# Antibody replacements against a Cytophagales Rieske protein

The site on this Rieske (2Fe-2S) protein from Cytophagales poses a problem of mixed chemistry. Acidic and basic side chains lie close together, beside hydrophobic residues and exposed strand backbone, so a charge that suits one neighbor may repel the next. All structures and binding outcomes here come from a prediction model, and none is measured experimentally.

Target sequence: MIKLFSSEEEATQQVPLGKSVLLRAADANGEEEKICLSHTKDGFFAVQNTCTHAGEDLHKGFINEQNEIVCPLHSYCFNLKTGHATRGNATSLKTYRLEWKNDEATNQKALFIDL

Starting antibody Fv: VH: QVQLTESGPGLVAPSQSLSITCTVSGFSLTSYEVHWVRQPPGKGLEWLVVILPDGSTFYNSALKSRLSISKDNSKSQVFLKMNSLQTDDTAMYYCARLGRDDYWGQGTTLTVSS VL: DIELTQSPATLSVTPGDSVSLSCRASQSISNTLHWYQQKSHESPRLLIKYASKSVSGIPSRFSGSGSGTDFTLSINSVETEDFGMYFCQQSFLEPETFGGGTKLEIK

In silico complex, binder last:
Amino acid sequence: MIKLFSSEEEATQQVPLGKSVLLRAADANGEEEKICLSHTKDGFFAVQNTCTHAGEDLHKGFINEQNEIVCPLHSYCFNLKTGHATRGNATSLKTYRLEWKNDEATNQKALFIDL
Amino acid sequence: QVQLTESGPGLVAPSQSLSITCTVSGFSLTSYEVHWVRQPPGKGLEWLVVILPDGSTFYNSALKSRLSISKDNSKSQVFLKMNSLQTDDTAMYYCARLGRDDYWGQGTTLTVSS
Amino acid sequence: DIELTQSPATLSVTPGDSVSLSCRASQSISNTLHWYQQKSHESPRLLIKYASKSVSGIPSRFSGSGSGTDFTLSINSVETEDFGMYFCQQSFLEPETFGGGTKLEIK
Repeated sequence: MIKLFSSEEEATQQVPLGKSVLLRAADANGEEEKICLSHTKDGFFAVQNTCTHAGEDLHKGFINEQNEIVCPLHSYCFNLKTGHATRGNATSLKTYRLEWKNDEATNQKALFIDL
Repeated sequence: QVQLTESGPGLVAPSQSLSITCTVSGFSLTSYEVHWVRQPPGKGLEWLVVILPDGSTFYNSALKSRLSISKDNSKSQVFLKMNSLQTDDTAMYYCARLGRDDYWGQGTTLTVSS
Repeated sequence: DIELTQSPATLSVTPGDSVSLSCRASQSISNTLHWYQQKSHESPRLLIKYASKSVSGIPSRFSGSGSGTDFTLSINSVETEDFGMYFCQQSFLEPETFGGGTKLEIK
């Protein structure tokens, strides 16, 4: 797993509640992953940043009251936990497992992603 | 073959505006992002701005009030504009395709002098 | 914005020496740190991507390590063509940023 943020404070500073950001990191094979990291009332969720409808950047969308990411083009909606389309006819988004782990160096919970 | 080429005015007076064009070939602006980076004489690299395939833009925070970027996908051109030039804006200006593959233009020099 | 602090500012060495260049980020940037070389009067050239991934056409004496906030570029047995400037750059979060650079010069 790869560390994204060293603490909850750092993660929230970079991704405030209700916001999504584009992150870039390499997987184990050295290939770039473009990740839409969203901070919802239910915590953080990570999905592929490319919308499966027409390739739009999902971080440009918004999070609705159902904790779905809403694509900026044609208003397709996707469940952030499962990646399933909930409005629109599109294939599911790739999702990434996130985990809060104690960082022994700082004694703080750090956010990790499985790429 | 991927190429990026910068063209600009060379010499500009203080308080005026800069307009530089990056012309690209060998790739589509709808598939790859383009960055602008500058380098004052004898100094380090300063990242300025990126325009993504979908037109999203991100700016260097210290320069955001004076910078704008746009593109014309059909002409394969990216446009950088900077207002309120001062002498410390004198630099080499590069356009580049960064990330997966690394391609830089040769750069164009801007001198801001009266 | 994420600051990248490179150290030392200048590193004076004899050809054949092995060296390490440091880049420290002001916050976690995962593995999304790249190293560039710039020789006099040239455009920058990518040496290492994603902290440690090799780039085609770059000599194997260049290697990178680190993750999170602390990153190192290593040059095993410096050659005369290696003298110049070295920059780190992060693309983890927008806006992207460069470090201030390390000058590698002959002793």

HC and LC mark residues of the antibody's heavy and light chains, numbered sequentially along each chain. Residues without a prefix belong to the target. Each design is built on, and compared with, the working design, the best one up to that point.

## HC serine 56 to asparagine, LC lysine 53 to phenylalanine

HC Ser56, in CDR-H2, hydrogen-bonds to Lys60, while LC Lys53, in CDR-L2, lies against Gly30. Replacing both is computed to be favorable, and this becomes the working design.

HC Asn56 rests against Lys60 without the hydrogen bond, and LC Phe53 covers Ala28, Asn29 and Gly30. A flat ring plausibly suits this loop of small residues, although either replacement could supply the gain.

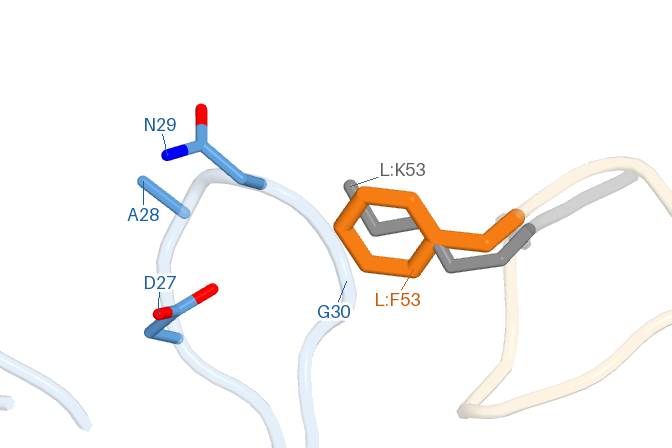
LC lysine 53 to phenylalanine beside Ala28, Asn29 and Gly30, with the old side chain gray, the new one orange and target residues blue. Throughout, dashed lines are the polar contacts of just the one model drawn; the discussion ignores those that don't recur across predictions.

## LC glutamine 27 to valine, LC serine 91 to glutamate

LC Gln27, in CDR-L1, touches and hydrogen-bonds to Gln14. LC Ser91, in CDR-L3, only grazes Arg24. The pair is expected to reduce affinity sharply and is dropped.

LC Val27 meets Glu10 instead, and LC Ser28 loses its hydrogen bonds to Ser6 and Glu10. LC Glu91 forms a salt bridge with Arg24 but sits near Glu32, so repulsion may add to the cost of the lost bonds.

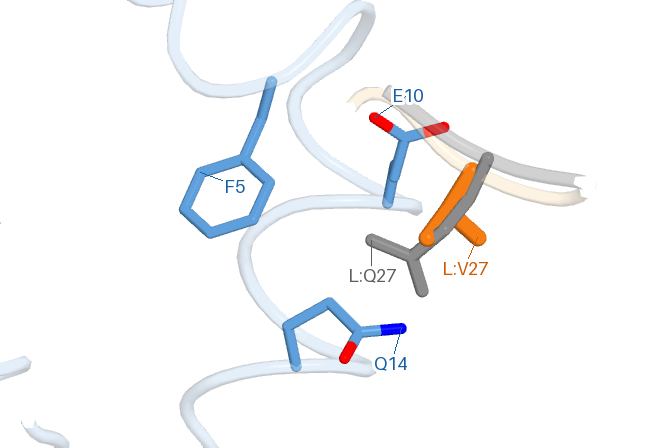
LC glutamine 27 to valine, with Phe5, Glu10 and Gln14.

## LC tyrosine 50 to arginine, LC phenylalanine 53 to tyrosine

In CDR-L2, LC Tyr50 lies on Ala25, Ala26 and Glu32 and hydrogen-bonds to that glutamate, while LC Phe53 covers Ala28 through Gly30. Changing them is predicted to be very harmful, so both stay.

The model cannot place this antibody reliably, leaving no contacts to interpret. Arginine could in principle pair with Glu32, but may be a poor substitute for a ring over the alanines.

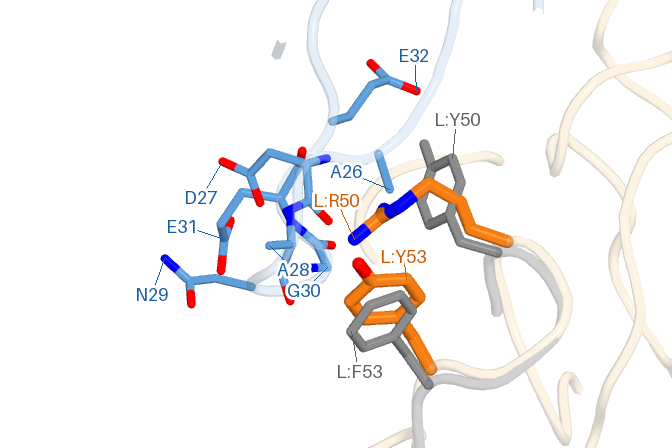
LC tyrosine 50 to arginine and phenylalanine 53 to tyrosine, laid onto the earlier design's pose beside Ala26 through Glu32.

## LC serine 28 to aspartate, LC asparagine 31 to valine

These CDR-L1 residues both make hydrogen bonds: LC Ser28 to Ser6 and Glu10 while touching Phe5, and LC Asn31 to the Ala26 backbone. The design is computed to be strongly unfavorable and is set aside.

LC Asp28 touches Lys3 instead, LC Val31 hardly reaches Ala26, and LC Ser30 loses its bond to the Lys3 backbone. Glu10 probably repels aspartate, and valine's side chain cannot hydrogen-bond.

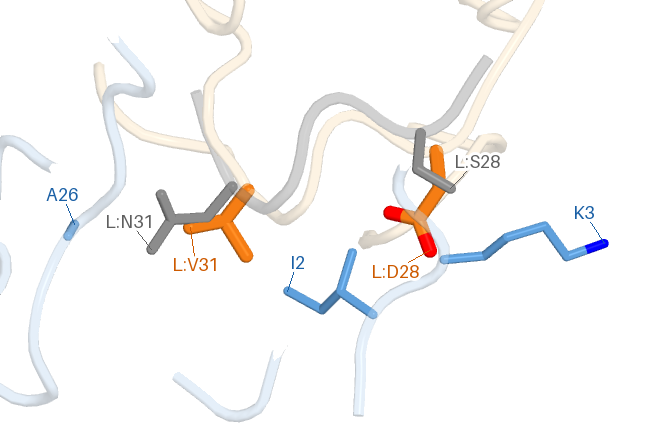
LC serine 28 to aspartate and asparagine 31 to valine near Ile2, Lys3 and Ala26, with the old binder laid onto the new pose.

## LC serine 30 to arginine, LC glutamate 94 to glutamine

LC Ser30 hydrogen-bonds to the Lys3 backbone, and LC Glu94, in CDR-L3, forms a salt bridge with Arg24. A large drop in affinity is expected from replacing them, and the working design stands.

LC Arg30 reaches Ile2, Ala25 and Leu115 and pairs with the target's Glu33. However, the antibody shifts, LC Ser28 lets go of Ser6 and Glu10, and neutral LC Gln94 loses the bridge. The new contacts apparently cannot repay these losses.

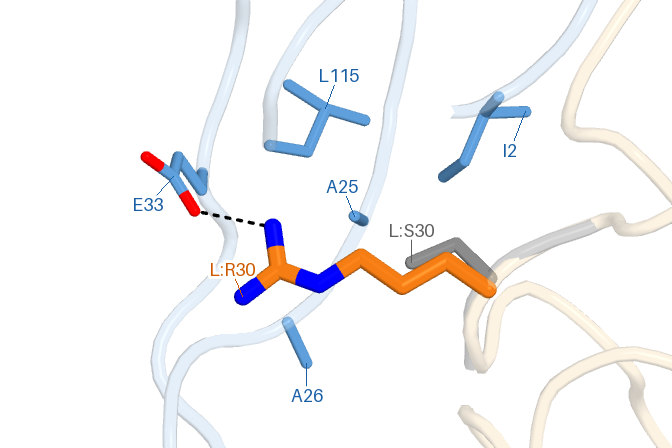
LC serine 30 to arginine near Ile2, Ala25, Glu33 and Leu115, with the old binder laid onto the new pose.

## HC leucine 52 to methionine, LC serine 91 to tryptophan

HC Leu52, in CDR-H2, makes only glancing contact with Arg24 and Asp57, as LC Ser91 does with Arg24. This combination is predicted to be harmful and is not kept.

HC Met52 brushes Arg24 and Lys34. LC Trp91 presses against Arg24, which loses its salt bridge to HC Glu33, suggesting that bulk here disturbs the charge pairing.

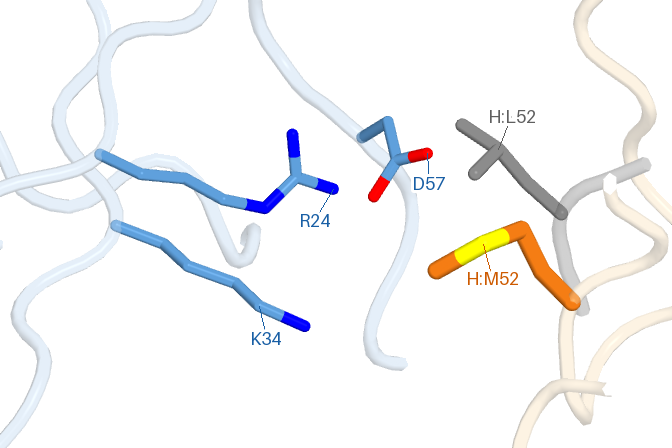
HC leucine 52 to methionine, with Arg24, Lys34 and Asp57.

## HC arginine 100 to glycine, LC phenylalanine 92 to tryptophan

HC Arg100, in CDR-H3, has no lasting target contact. LC Phe92, in CDR-L3, nestles against Leu4, Phe5 and Leu23, and its backbone hydrogen-bonds to that of Arg24. Together the replacements are computed to be highly unfavorable, and neither is retained.

LC Trp92 touches Leu4, Leu23 and Arg24 but loses Phe5 and the backbone bond, perhaps because the larger ring fits poorly. HC Gly100 still makes no steady contact, though it could loosen its loop.

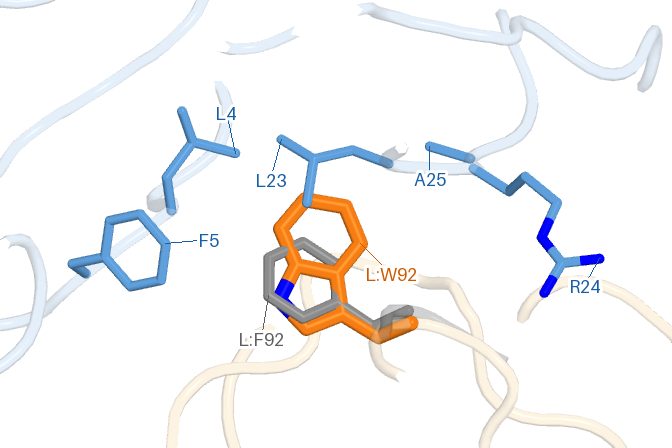
LC phenylalanine 92 to tryptophan, with Leu4, Phe5, Leu23 and Arg24.

## LC serine 91 to tyrosine, LC leucine 93 to glutamine

LC Ser91 sits at the edge of Arg24, while nearby LC Leu93 contacts Gln14, Val21 and Leu23. The new design is expected to reduce affinity greatly and is discarded.

No dependable pose emerges. Glutamine may be too polar for the hydrophobic patch, and tyrosine may crowd LC position 91, where glutamate and tryptophan also accompany losses.

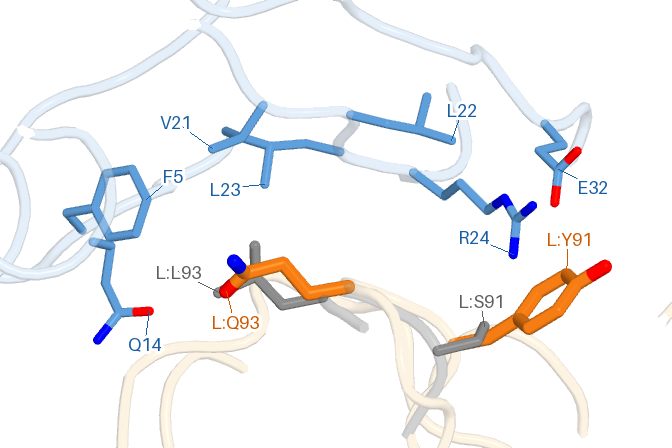
LC leucine 93 to glutamine and serine 91 to tyrosine, with Gln14, Val21, Leu23 and Arg24.

## LC phenylalanine 53 to alanine, LC leucine 93 to asparagine

LC Phe53 lies over the Ala28 to Gly30 loop, and LC Leu93 against Gln14, Val21 and Leu23. Exchanging them is predicted to be severely harmful, so both remain.

Again the pose is too uncertain to read. Each replacement removes hydrophobic surface, a plausible cause that cannot be assigned to either alone.

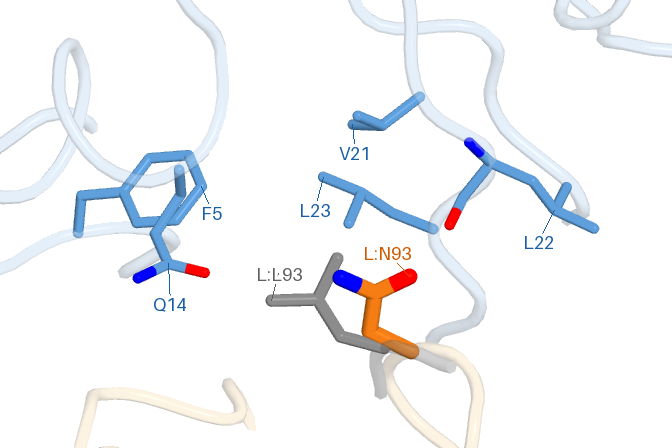
LC leucine 93 to asparagine, with Gln14, Val21 and Leu23.

## HC glutamate 33 to aspartate, LC glutamate 96 to glutamine

HC Glu33, in CDR-H1, forms a salt bridge with Arg24, which LC Glu96, in CDR-L3, only skims in the working design. These replacements are expected to enhance affinity, and both carry forward.

HC Asp33 bridges to Lys34 as well as Arg24, while LC Gln96 stays marginal. HC Asp54 gains a hydrogen bond to the Asp57 backbone, and HC Asn56 one to His59. The shorter acid seems better placed between the basic residues, though removing the LC charge may also contribute.

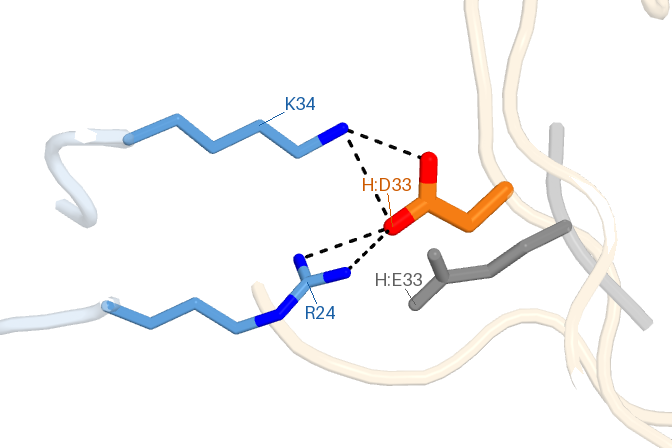
HC glutamate 33 to aspartate, with Arg24 and Lys34.

## HC aspartate 33 to proline, HC proline 53 to leucine

HC Asp33 pairs with Arg24 and Lys34, and HC Pro53, in CDR-H2, lightly touches Lys34. The result is computed to be very unfavorable, leaving the working design unchanged.

Neither new residue holds a target contact. The bridges from HC position 33 disappear, as do the HC Asp54 bridge to Lys60 and the HC Asn56 bond to His59. Losing the acid is a likely cause, and moving a proline may also reshape the loops.

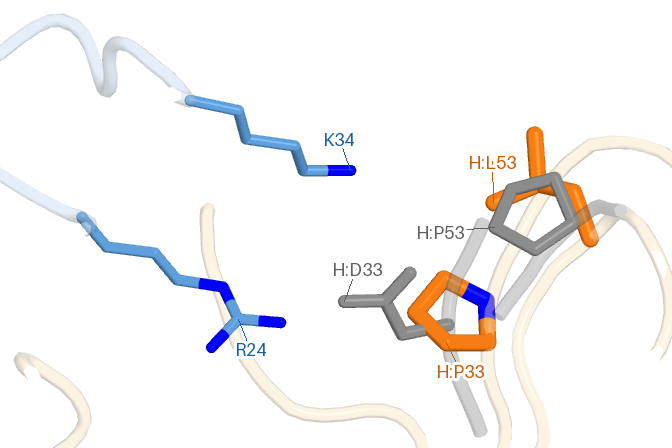
HC aspartate 33 to proline and proline 53 to leucine, with Arg24 and Lys34.

## HC aspartate 33 to leucine, LC tyrosine 50 to tryptophan

HC Asp33 engages Arg24 and Lys34, while LC Tyr50 covers Ala25 and Ala26 and hydrogen-bonds to Glu32. This pair is predicted to be strongly harmful and is not adopted.

HC Leu33 scarcely meets Arg24. LC Trp50 keeps the ring contacts and adds Arg24, but lacks the Glu32 bond, and the CDR-H2 bonds to Asp57 and His59 vanish. Extra nonpolar surface seems a poor trade for these polar interactions.

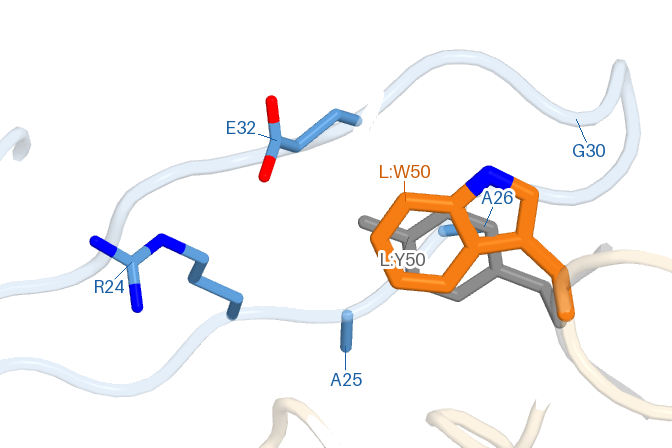
LC tyrosine 50 to tryptophan, with Arg24, Ala25, Ala26 and Glu32.

## HC aspartate 33 to tyrosine, LC tyrosine 50 to lysine

The starting point is again HC Asp33 at Arg24 and Lys34, with LC Tyr50 on Ala25, Ala26 and Glu32. The replacements are expected to reduce affinity steeply, and neither is kept.

LC Lys50 gains a salt bridge to Glu32 but leaves Ala25. HC Tyr33 only brushes Arg24 and Glu32, and the same CDR-H2 bonds break. As with proline and leucine, the missing charge at HC position 33 probably matters.

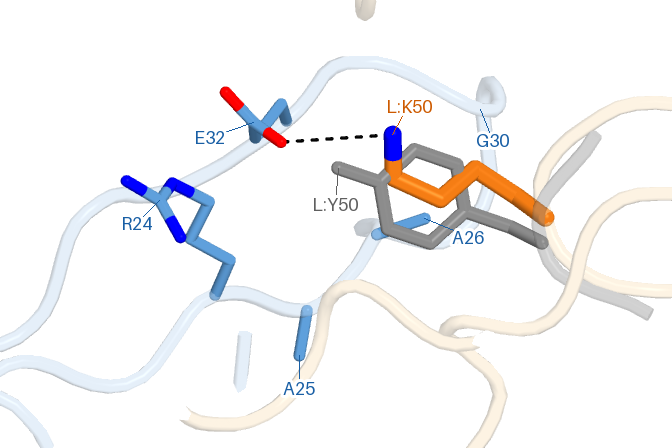
LC tyrosine 50 to lysine, with Ala25, Ala26 and Glu32.

## HC aspartate 54 to serine, LC threonine 32 to alanine

HC Asp54 bridges to Lys60 and bonds to the Asp57 backbone, close to the negative charges of Glu56 and Asp57. LC Thr32, in CDR-L1, touches Arg24 and hydrogen-bonds to its backbone. Replacing both is predicted to be helpful, giving a new working design.

HC Ser54 hydrogen-bonds to Asp57, and HC Asn56 trades His59 for bonds to Glu56 and Asp57. LC Ala32 makes little contact with Arg24. Relief of repulsion plausibly outweighs the lost bridge, although neither replacement is tested alone.

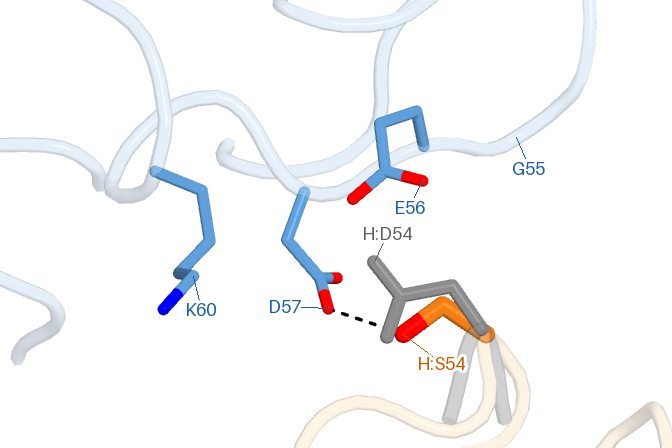
HC aspartate 54 to serine, with Glu56, Asp57 and Lys60.

## LC serine 30 to histidine, LC asparagine 31 to glycine

LC Ser30 touches Leu4 and bonds to the Lys3 backbone, while LC Asn31 bonds to the Ala26 backbone. The design is computed to be markedly unfavorable and is dropped.

LC His30 moves onto Ile2, Ala25 and Leu115, and LC Gly31 loses touch with the target. LC Ser28 releases Glu10, and LC Phe92 leaves Phe5. The resemblance to the arginine design suggests that a large residue at LC position 30 displaces CDR-L1.

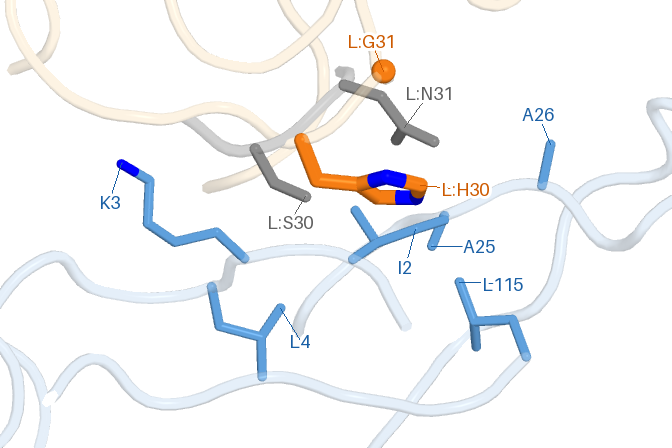
LC serine 30 to histidine and asparagine 31 to glycine, with Ile2, Lys3, Ala25, Ala26 and Leu115.

## The resulting antibody

The best design overall carries HC Asp33, Ser54 and Asn56 with LC Ala32, Phe53 and Gln96. It is expected to enhance affinity greatly over the start, and its interface is modelled with confidence.

Final sequence: VH: QVQLTESGPGLVAPSQSLSITCTVSGFSLTSYDVHWVRQPPGKGLEWLVVILPSGNTFYNSALKSRLSISKDNSKSQVFLKMNSLQTDDTAMYYCARLGRDDYWGQGTTLTVSS VL: DIELTQSPATLSVTPGDSVSLSCRASQSISNALHWYQQKSHESPRLLIKYASFSVSGIPSRFSGSGSGTDFTLSINSVETEDFGMYFCQQSFLEPQTFGGGTKLEIK

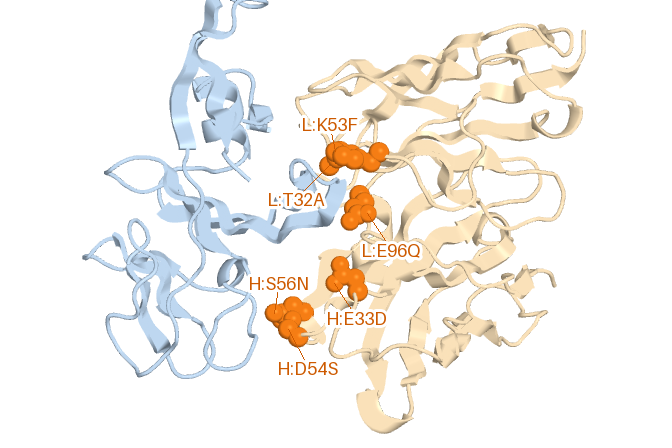
The whole final complex, with the target pale blue, the binder pale orange and side chains that differ from the start as orange spheres.

## What this target wants

Because replacements come in pairs, preferences at single positions are inferences. The predictions favor acids facing the basic residues: HC Asp33 at Arg24 and Lys34, and LC Glu94 at Arg24. Beside Glu56 and Asp57, they favor neutral hydrogen-bonding residues such as HC Ser54 and Asn56.

Hydrophobic contact comes from LC Phe92 and Leu93 around Leu23, LC Tyr50 on Ala25 and Ala26, and LC Phe53 on the Ala28 loop. HC Phe58, never varied, lies on Leu22 and His59. In CDR-L1, the predictions favor keeping the polar LC Gln27, Ser28, Ser30 and Asn31 for their bonds to Gln14, Glu10 and the target backbone.

They argue against larger residues at LC positions 30, 91 and 92, polar ones at LC position 93, and losing LC Tyr50 or the acid at HC position 33. Acids placed beside target acids, and new salt bridges that come at the cost of established hydrogen bonds, are also best avoided.